Tuning an antibody Fv against a DUF951 protein

The target was a DUF951 domain-containing protein from Bacillota: MKQEYTVGDIVETKKPHPCGSREWEITRTGADYKIKCQGCGRIVMLSYPDFIRRVKRITKKNGQA

The starting binder was an antibody Fv, a pair of heavy and light variable domains: VH: QVQLVQSGAEVKKPGSSVKVSCKASGGSIGTDVFSWVRQAPGQGLEWMGWIDSEFGEINYAQKFQGRVIITADESSNTAYMELNSLKSEDTAVYYCAKAEESSGLSLKNYYGAGFAIWGQGTMVTVSS VL: DIVLTQTPLSLPVSLGDQASISCRSSQSFRNPKLKTTLHWYLQKPGQSPKLLIYKASNRASGVPDRFSGSGSGTDFTLKISRVEAEDLGVYFCSQLNPQLPTTFGAGTKLELK

A model of the two together, with the target as the first chain:
Amino acid sequence: MKQEYTVGDIVETKKPHPCGSREWEITRTGADYKIKCQGCGRIVMLSYPDFIRRVKRITKKNGQA
Amino acid sequence: QVQLVQSGAEVKKPGSSVKVSCKASGGSIGTDVFSWVRQAPGQGLEWMGWIDSEFGEINYAQKFQGRVIITADESSNTAYMELNSLKSEDTAVYYCAKAEESSGLSLKNYYGAGFAIWGQGTMVTVSS
Amino acid sequence: DIVLTQTPLSLPVSLGDQASISCRSSQSFRNPKLKTTLHWYLQKPGQSPKLLIYKASNRASGVPDRFSGSGSGTDFTLKISRVEAEDLGVYFCSQLNPQLPTTFGAGTKLELK
Repeated sequence: MKQEYTVGDIVETKKPHPCGSREWEITRTGADYKIKCQGCGRIVMLSYPDFIRRVKRITKKNGQA
Repeated sequence: QVQLVQSGAEVKKPGSSVKVSCKASGGSIGTDVFSWVRQAPGQGLEWMGWIDSEFGEINYAQKFQGRVIITADESSNTAYMELNSLKSEDTAVYYCAKAEESSGLSLKNYYGAGFAIWGQGTMVTVSS
Repeated sequence: DIVLTQTPLSLPVSLGDQASISCRSSQSFRNPKLKTTLHWYLQKPGQSPKLLIYKASNRASGVPDRFSGSGSGTDFTLKISRVEAEDLGVYFCSQLNPQLPTTFGAGTKLELK
């Protein structure tokens, strides 16, 4: 039930970044998450509640092919 | 179709501040980039900055860094631009603009859609 | 910042003429790291700008086919095959880039001779 998010995971968001990409690499976890847009490289910071509300799914776990 | 309706004209003294509103109707501001663009009388268009409240991103043109505050309130579906420490050179029409959300275009891509939807403009006059 | 240079700044025409407006970029749009796109707007007197062409060559909704855009790299052109009275005004090119400030050309005023 509880989804575990780790640094290096690739997630898809429900809405795209302004560059058009929906894919983000998690670069920091905790009370705030930093995520890096895979389309343009911009890094944004979201509170944990905001991050959870925006994420659709993990598309690639860190350390998996 | 989404419309952007801006607040009315303002006359300000040098050193004061102005806050221009831009209300979206027929759509949501929470999924779009909103840009602010101004035009001094007889001059061209000058981009001031943009906001994407979905990801908490705000970008200001260097010229306005430190004087401009761009915000959005999703509950009222309204974007705001506040310009502080006004000078006579800030006399201009101020526009809000966004990409179109609902067409055959790739509208969720800021760089690919252009500004299809503009507010009517807000004249701000700064004079002593 | 990407500088856009428009020529001419003023373009006097007669109705029915063909018109051509140039926009030259200080940086090539073929650079894949920039992810930059070029757009064209018309601002009629007393009105807000209106989008004409997006991504250099695509007409926005409701734009007549007498308007066409072309170009790539650093050189872009807007053409009007037969100027009508409703086409008069100031034309701006612009570039959008998710990592760089948006910039506009200085404008080209299309006006009657």

The site centred on a target loop running from Lys14 to Gly20, which includes Pro16, His17, Pro18 and Cys19. Beside it lay the strand residues Thr13, Trp24, Arg42 and Val44, and Arg54 on a helix. The starting antibody met this surface mostly through CDR-H2, the second binding loop of its heavy chain, with help from CDR-H1, CDR-H3, CDR-L1 and CDR-L3. Residues are numbered sequentially along each chain, not by an antibody scheme.

All the structures and binding outcomes here were computed, and none was measured. Each trial applied one or more swaps to the parent sequence, meaning the best design up to that point, and was judged against it.

Trial 1 changed heavy asparagine 109 to leucine in CDR-H3, where the asparagine only grazed target Pro18, Cys19 and Gly20. The variant was predicted to bind more weakly and was set aside. It could not be placed reliably on the target, and such faint original contacts do not explain the loss. A small polar residue may simply have suited the shape of this loop better.

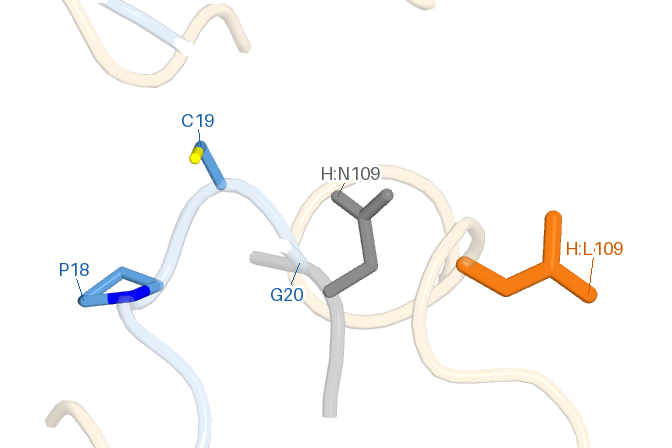
Heavy asparagine 109 to leucine, overlaid on the parent's pose by target Pro18, Cys19 and Gly20, with the old side chain gray, the new one orange and the target's residues blue. These views use one predicted model apiece and draw its polar contacts as dashes; the text counts only contacts that most of the models share.

Trial 2 swapped heavy aspartate 52 to glycine, removing a CDR-H2 side chain that rested against target Pro18. Predicted binding was about the same, so the parent sequence stayed. The glycine made no lasting contact with the target, while heavy Phe55 picked up one with target Arg54. The aspartate's charge was probably doing little, as a proline ring offers a carboxylate nothing to pair with.

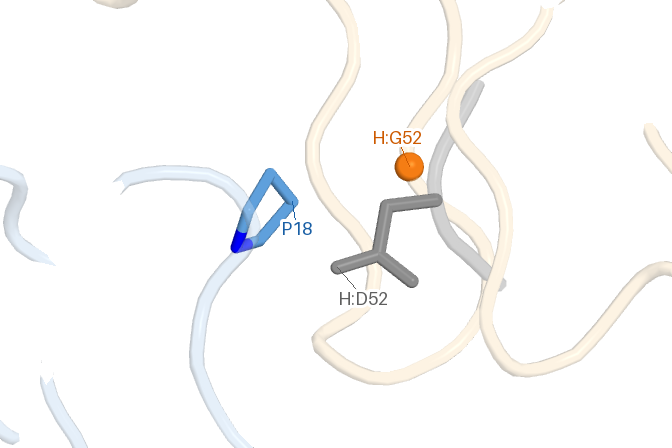
Heavy aspartate 52 to glycine, beside target Pro18.

In trial 3 the swap was heavy glutamate 57 to leucine. This CDR-H2 glutamate lay against target His17 and Val44, hydrogen-bonded to the histidine and formed a salt bridge with target Arg42. The result was a poorer predicted binder and was dropped. Its position on the target was uncertain, but leucine can make neither polar interaction with its side chain, which plausibly accounted for the loss.

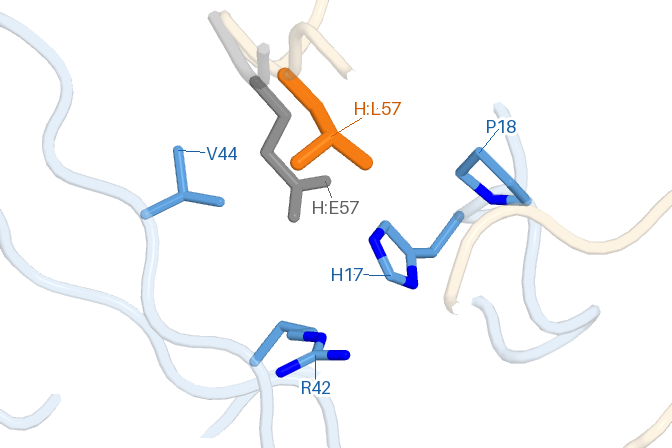
Heavy glutamate 57 to leucine, with target His17, Pro18, Arg42 and Val44.

Trial 4 changed heavy phenylalanine 55 to isoleucine, also in CDR-H2. The phenyl ring sat among target Thr13, Pro16, His17, Trp24 and Val44, where the loop meets the strands. The variant was expected to be a weaker binder and was not kept. No dependable complex emerged. Isoleucine is hydrophobic too, but it is shorter and branched, and probably could not span this ring-lined patch as a flat aromatic group did.

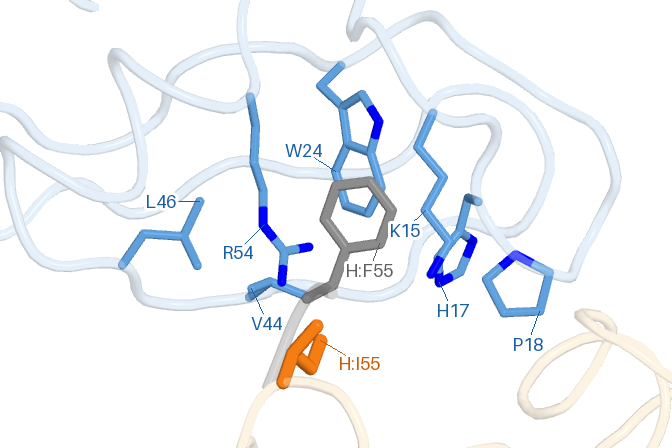
Heavy phenylalanine 55 to isoleucine, among target residues including His17, Pro18, Trp24 and Val44.

Trial 5 took the neighbouring heavy glutamate 54 to tyrosine. The glutamate touched target Lys15 and Arg54, holding the arginine through both a salt bridge and a backbone hydrogen bond. This design was predicted to bind more tightly and became the parent sequence. Tyrosine kept the contact with both residues and the backbone bond, and added a hydrogen bond to the backbone of target Lys15. The salt bridge went, as did the contact of heavy Tyr111 with target Cys19. Lysine and arginine have long hydrocarbon stems, and a ring lying along them, anchored by its hydroxyl, may have been worth more than the charge pair.

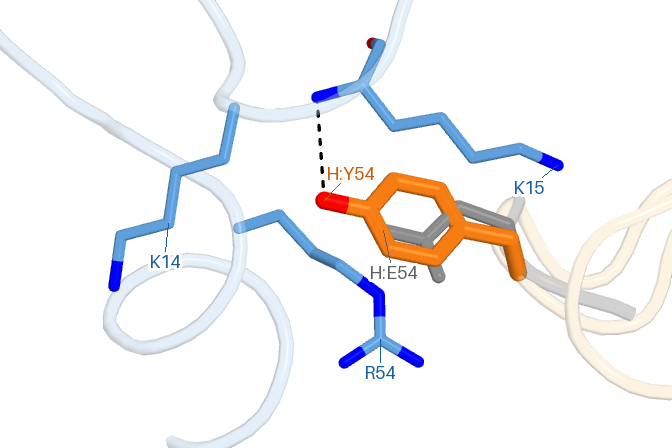
Heavy glutamate 54 to tyrosine, with target Lys14, Lys15 and Arg54.

Trial 6 changed heavy tyrosine 54 to phenylalanine, deleting only the hydroxyl from the ring that lay against target Lys15 and Arg54. The variant was a poorer predicted binder, so tyrosine stayed. Phenylalanine still touched both residues, kept the backbone bond to Arg54 and even reached target Lys14, but the hydrogen bond to the Lys15 backbone was gone. So narrow a comparison suggests that the hydroxyl itself contributed.

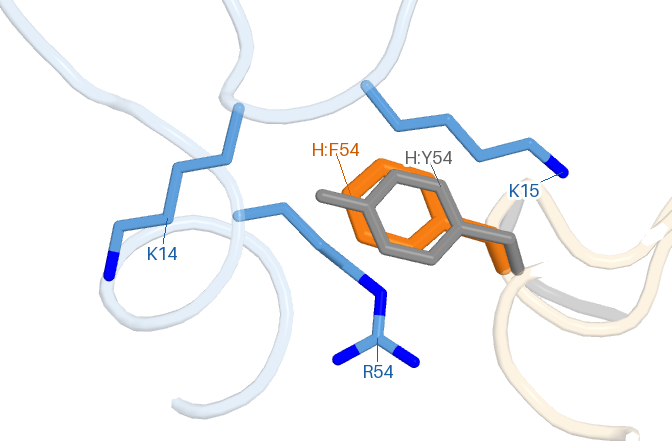
Heavy tyrosine 54 to phenylalanine, with target Lys14, Lys15 and Arg54.

Trial 7 swapped the same heavy tyrosine 54 to glutamine, putting a flexible amide where the ring had met target Lys15 and Arg54. It was predicted to bind far more weakly and was discarded, with no trustworthy structure to inspect. Glutamine can form hydrogen bonds, so that ability alone was apparently not enough. It offered neither the ring of tyrosine nor the charge of the original glutamate.

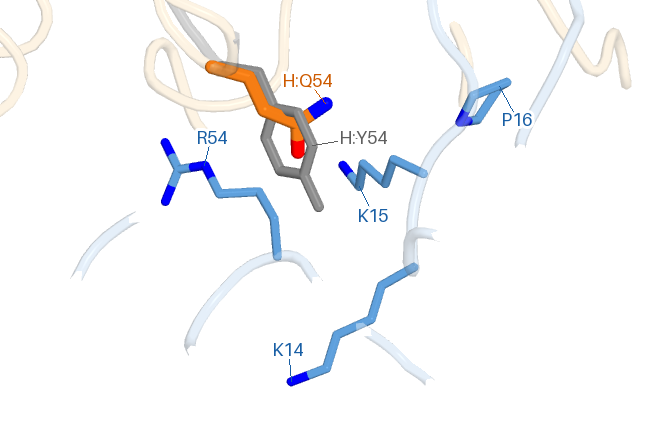
Heavy tyrosine 54 to glutamine, near target Lys14, Lys15, Pro16 and Arg54.

Trial 8 combined heavy threonine 31 to tyrosine with heavy tyrosine 54 to leucine. The threonine, in CDR-H1, made a backbone hydrogen bond to target Lys15, while Tyr54 engaged target Lys15 and Arg54. The pair gave a much poorer predicted binder, and neither swap was kept. The binding geometry was left unresolved. Losing the tyrosine at heavy position 54 was a likely cause, given the earlier trials, but the effect of extra bulk at position 31 could not be separated from it.

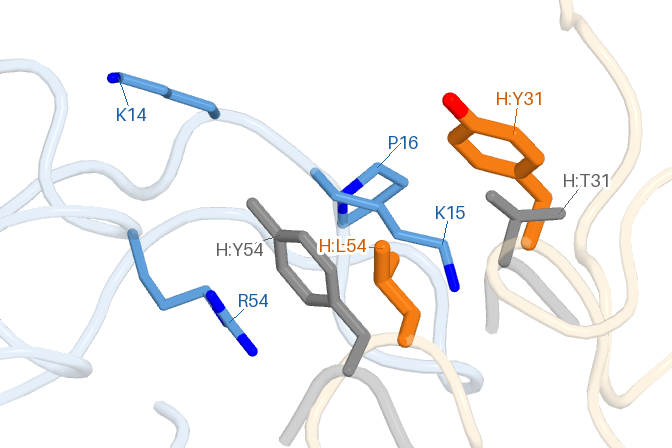
Heavy threonine 31 to tyrosine and tyrosine 54 to leucine, overlaid on the parent's pose with target Lys14, Lys15, Pro16 and Arg54.

Trial 9 changed heavy phenylalanine 55 to leucine. In this parent sequence the ring touched target Pro18 as well as Thr13, Pro16, His17, Trp24 and Val44. The variant was expected to be a far weaker binder, and phenylalanine remained. No clear placement was found. Leucine branches farther from the backbone than isoleucine, so the missing ring looked a likelier cause than the position of the branch.

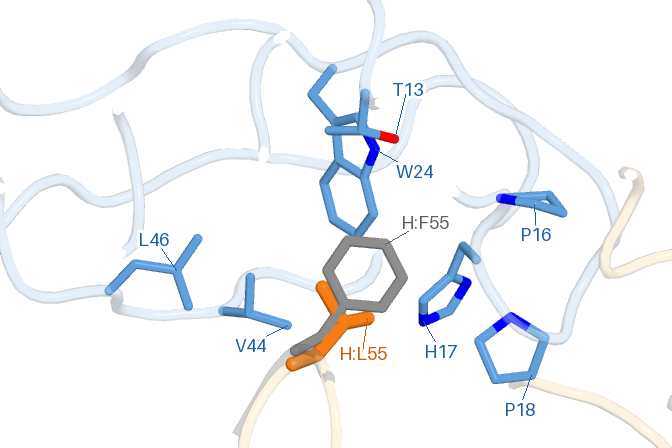
Heavy phenylalanine 55 to leucine, overlaid on the parent's pose among target residues including Pro16, His17, Trp24 and Val44.

Trial 10 swapped light proline 98 to leucine in CDR-L3, where the proline leaned on target Cys19. The design was predicted to bind more tightly and was carried forward. Leucine touched both Cys19 and Pro18 of the target. Elsewhere, heavy Tyr110 regained a backbone-to-backbone hydrogen bond with target Pro18 seen in the starting design, while heavy Tyr111 lost contact with target Pro18 and light Gln99 with target Cys40. The longer side chain probably covered this nonpolar stretch better, though releasing proline's constraint on the backbone may also have helped.

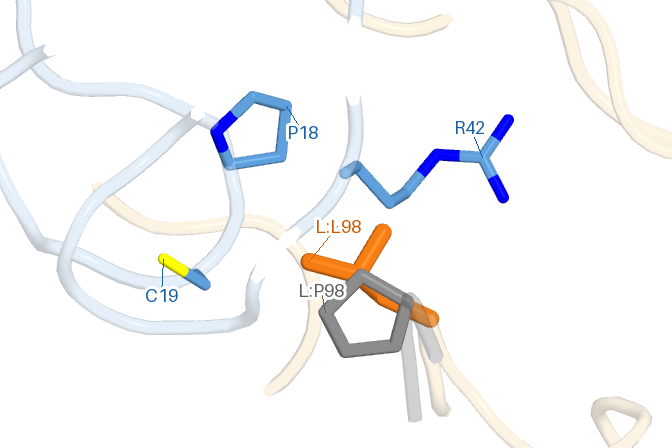
Light proline 98 to leucine, with target Pro18, Cys19 and Arg42.

Trial 11 changed heavy glycine 56 to phenylalanine, at a CDR-H2 position that had no consistent contact with the target. The outcome was a better predicted binder, which became the parent sequence. The new ring lay against target Leu46, on a strand, and Asp50, on the helix, and heavy Trp50 gained a contact with target Arg42. The likely benefit was a wider interface, with a hydrophobic ring covering a leucine at the edge of the site.

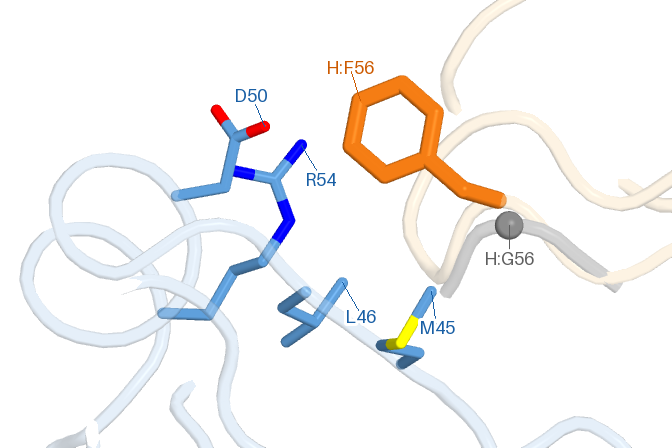
Heavy glycine 56 to phenylalanine, with target Met45, Leu46, Asp50 and Arg54.

Trial 12 paired heavy serine 53 to tryptophan with heavy phenylalanine 55 to arginine. The serine just brushed target Arg54, whereas the phenylalanine occupied the patch around target His17, Trp24 and Val44. The variant was predicted to bind much more weakly and was dropped. It yielded no convincing arrangement on the target. Putting a charge into that largely nonpolar patch was probably costly, although the bulky tryptophan may have done harm of its own.

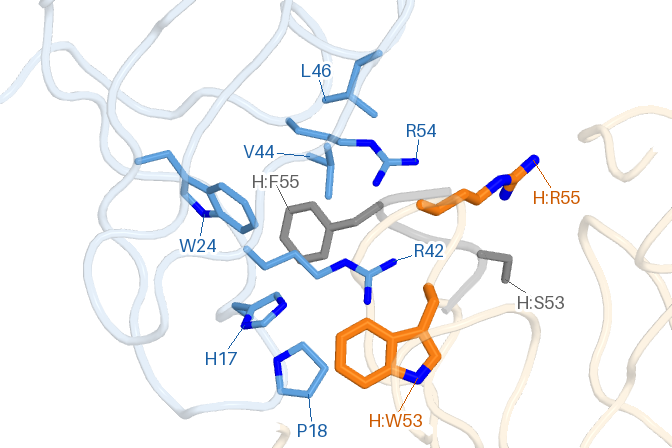
Heavy serine 53 to tryptophan and phenylalanine 55 to arginine, with target residues including His17, Trp24, Val44 and Arg54.

Trial 13 made the single swap of heavy phenylalanine 55 to valine, replacing the ring that bridged the target's loop prolines and its strand residues. This was a far poorer predicted binder, and the parent sequence stood. The new contacts could not be read with any certainty, but valine was presumably too short to reach both sides of the patch.

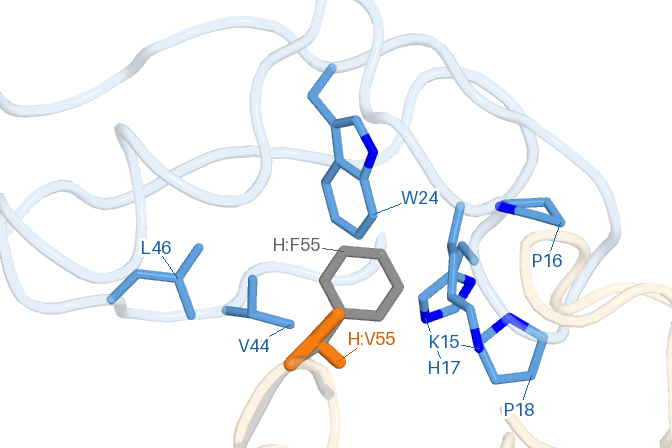
Heavy phenylalanine 55 to valine, overlaid on the parent's pose with target residues including Pro16, His17, Pro18, Trp24 and Val44.

Trial 14 changed heavy tyrosine 110 to asparagine in CDR-H3. The tyrosine rested on target Pro18, and their backbones shared a hydrogen bond. The variant was expected to be a weaker binder and was not retained. Asparagine held no stable contact with the target, and heavy Trp50 lost touch with target Arg42. Asparagine has the same backbone atoms as tyrosine, so the ring may have been helping to hold them where the bond could form.

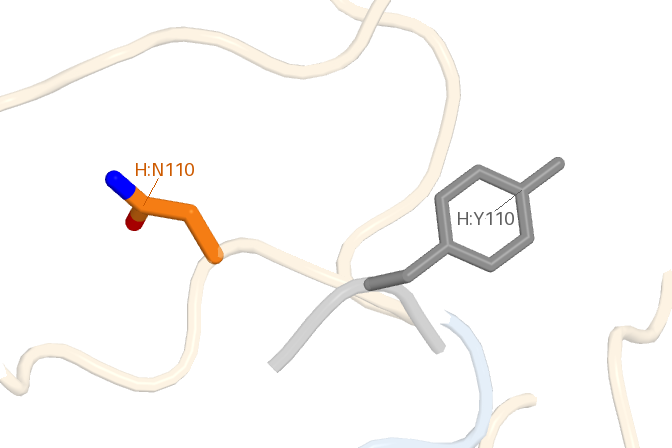
Heavy tyrosine 110 to asparagine, with the parent binder overlaid on the variant's pose.

Trial 15 repeated heavy phenylalanine 55 to isoleucine, now with heavy Tyr54 and Phe56 on either side. The ring still touched target Thr13, Pro16, His17, Pro18, Trp24 and Val44. The design was predicted to bind far more weakly and was set aside, again without a reliable bound structure. Aromatic neighbours apparently could not stand in for a ring at this position.

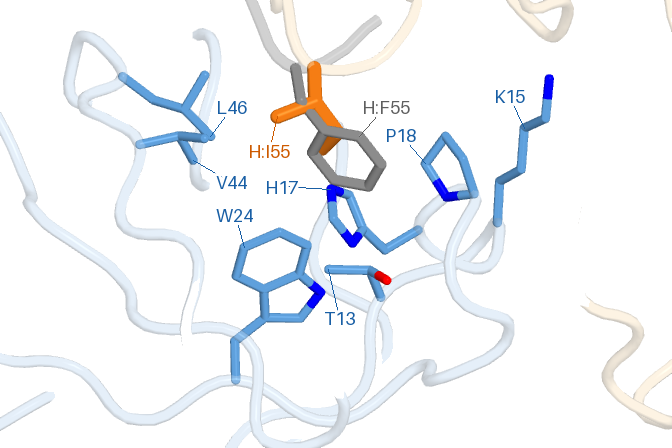
Heavy phenylalanine 55 to isoleucine, with target residues including Thr13, His17, Pro18, Trp24 and Val44.

Trial 16 combined heavy tryptophan 50 to arginine with heavy aspartate 52 to valine, both in CDR-H2. The tryptophan lay against target Arg42 and the aspartate against target Pro18. The variant was expected to be a stronger binder, and both swaps were kept. Both new residues touched Pro18, and heavy Tyr111 regained target Cys19, while heavy Phe55 lost contact with Pro18. Heavy Arg50 also sat close to the like-charged target Arg42, and heavy Glu57 lost its contact and salt bridge with that residue. Better nonpolar cover of the proline may have outweighed these costs, but the contacts do not fully explain the gain, and neither swap can be credited alone.

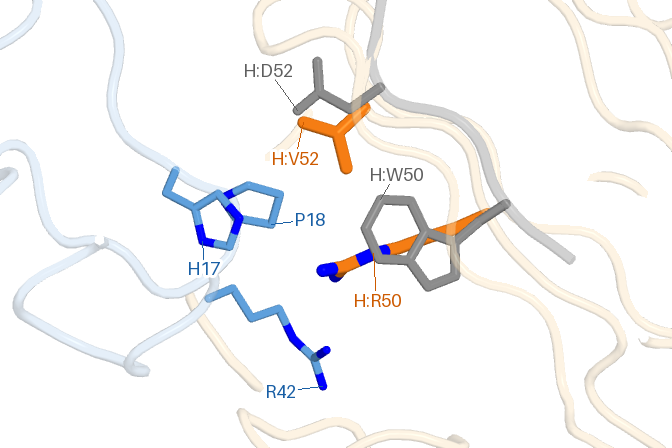
Heavy tryptophan 50 to arginine and aspartate 52 to valine, with target His17, Pro18 and Arg42.

That variant was the best design overall: VH: QVQLVQSGAEVKKPGSSVKVSCKASGGSIGTDVFSWVRQAPGQGLEWMGRIVSYFFEINYAQKFQGRVIITADESSNTAYMELNSLKSEDTAVYYCAKAEESSGLSLKNYYGAGFAIWGQGTMVTVSS VL: DIVLTQTPLSLPVSLGDQASISCRSSQSFRNPKLKTTLHWYLQKPGQSPKLLIYKASNRASGVPDRFSGSGSGTDFTLKISRVEAEDLGVYFCSQLNLQLPTTFGAGTKLELK

It differed from the start by heavy Arg50, Val52, Tyr54 and Phe56 and by light Leu98. It was predicted to bind far more tightly than the starting antibody, and its interface was modelled with confidence.

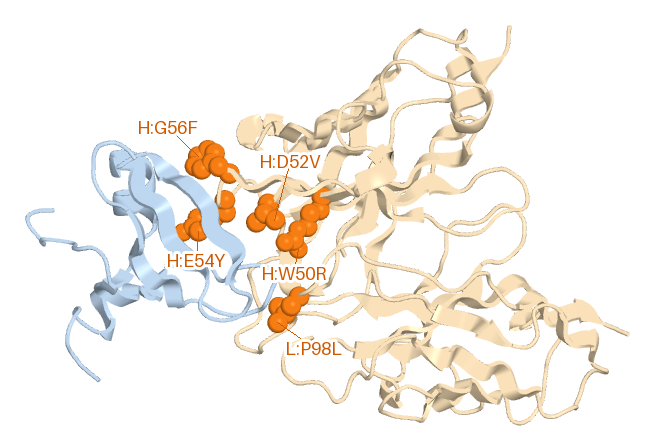
The whole final complex, with the target pale blue, the binder pale orange and the side chains that differ from the start as orange spheres.

Taken together, the predictions favored an interface carried by heavy positions 54 to 57. Position 55 called for phenylalanine against target Thr13, Pro16, His17, Trp24 and Val44. Position 54 did best with tyrosine along target Lys15 and Arg54, although its hydrogen bond to the Lys15 backbone was not evident in the final complex. Phenylalanine at 56 extended the contact to target Leu46, Asp50 and Arg54. At 57, glutamate was preferred to leucine, and it kept its hydrogen bond to target His17 even after the salt bridge had gone.

Around that core, the predictions favored close cover of target Pro18 and Cys19, supplied by leucine at light 98 and by arginine and valine together at heavy 50 and 52. They also favored keeping heavy Asn109 and Tyr110, each tested only once, even though the tyrosine was not among the final contacts. The swaps to avoid were those that put an aliphatic side chain at heavy 55, removed the ring or hydroxyl of heavy Tyr54, or traded the polar groups at heavy 57 and 109 for leucine. Despite the site's basic residues, two swaps or swap pairs that improved predicted binding gave up a salt bridge, which suggests that a close fit mattered more here than matching every charge.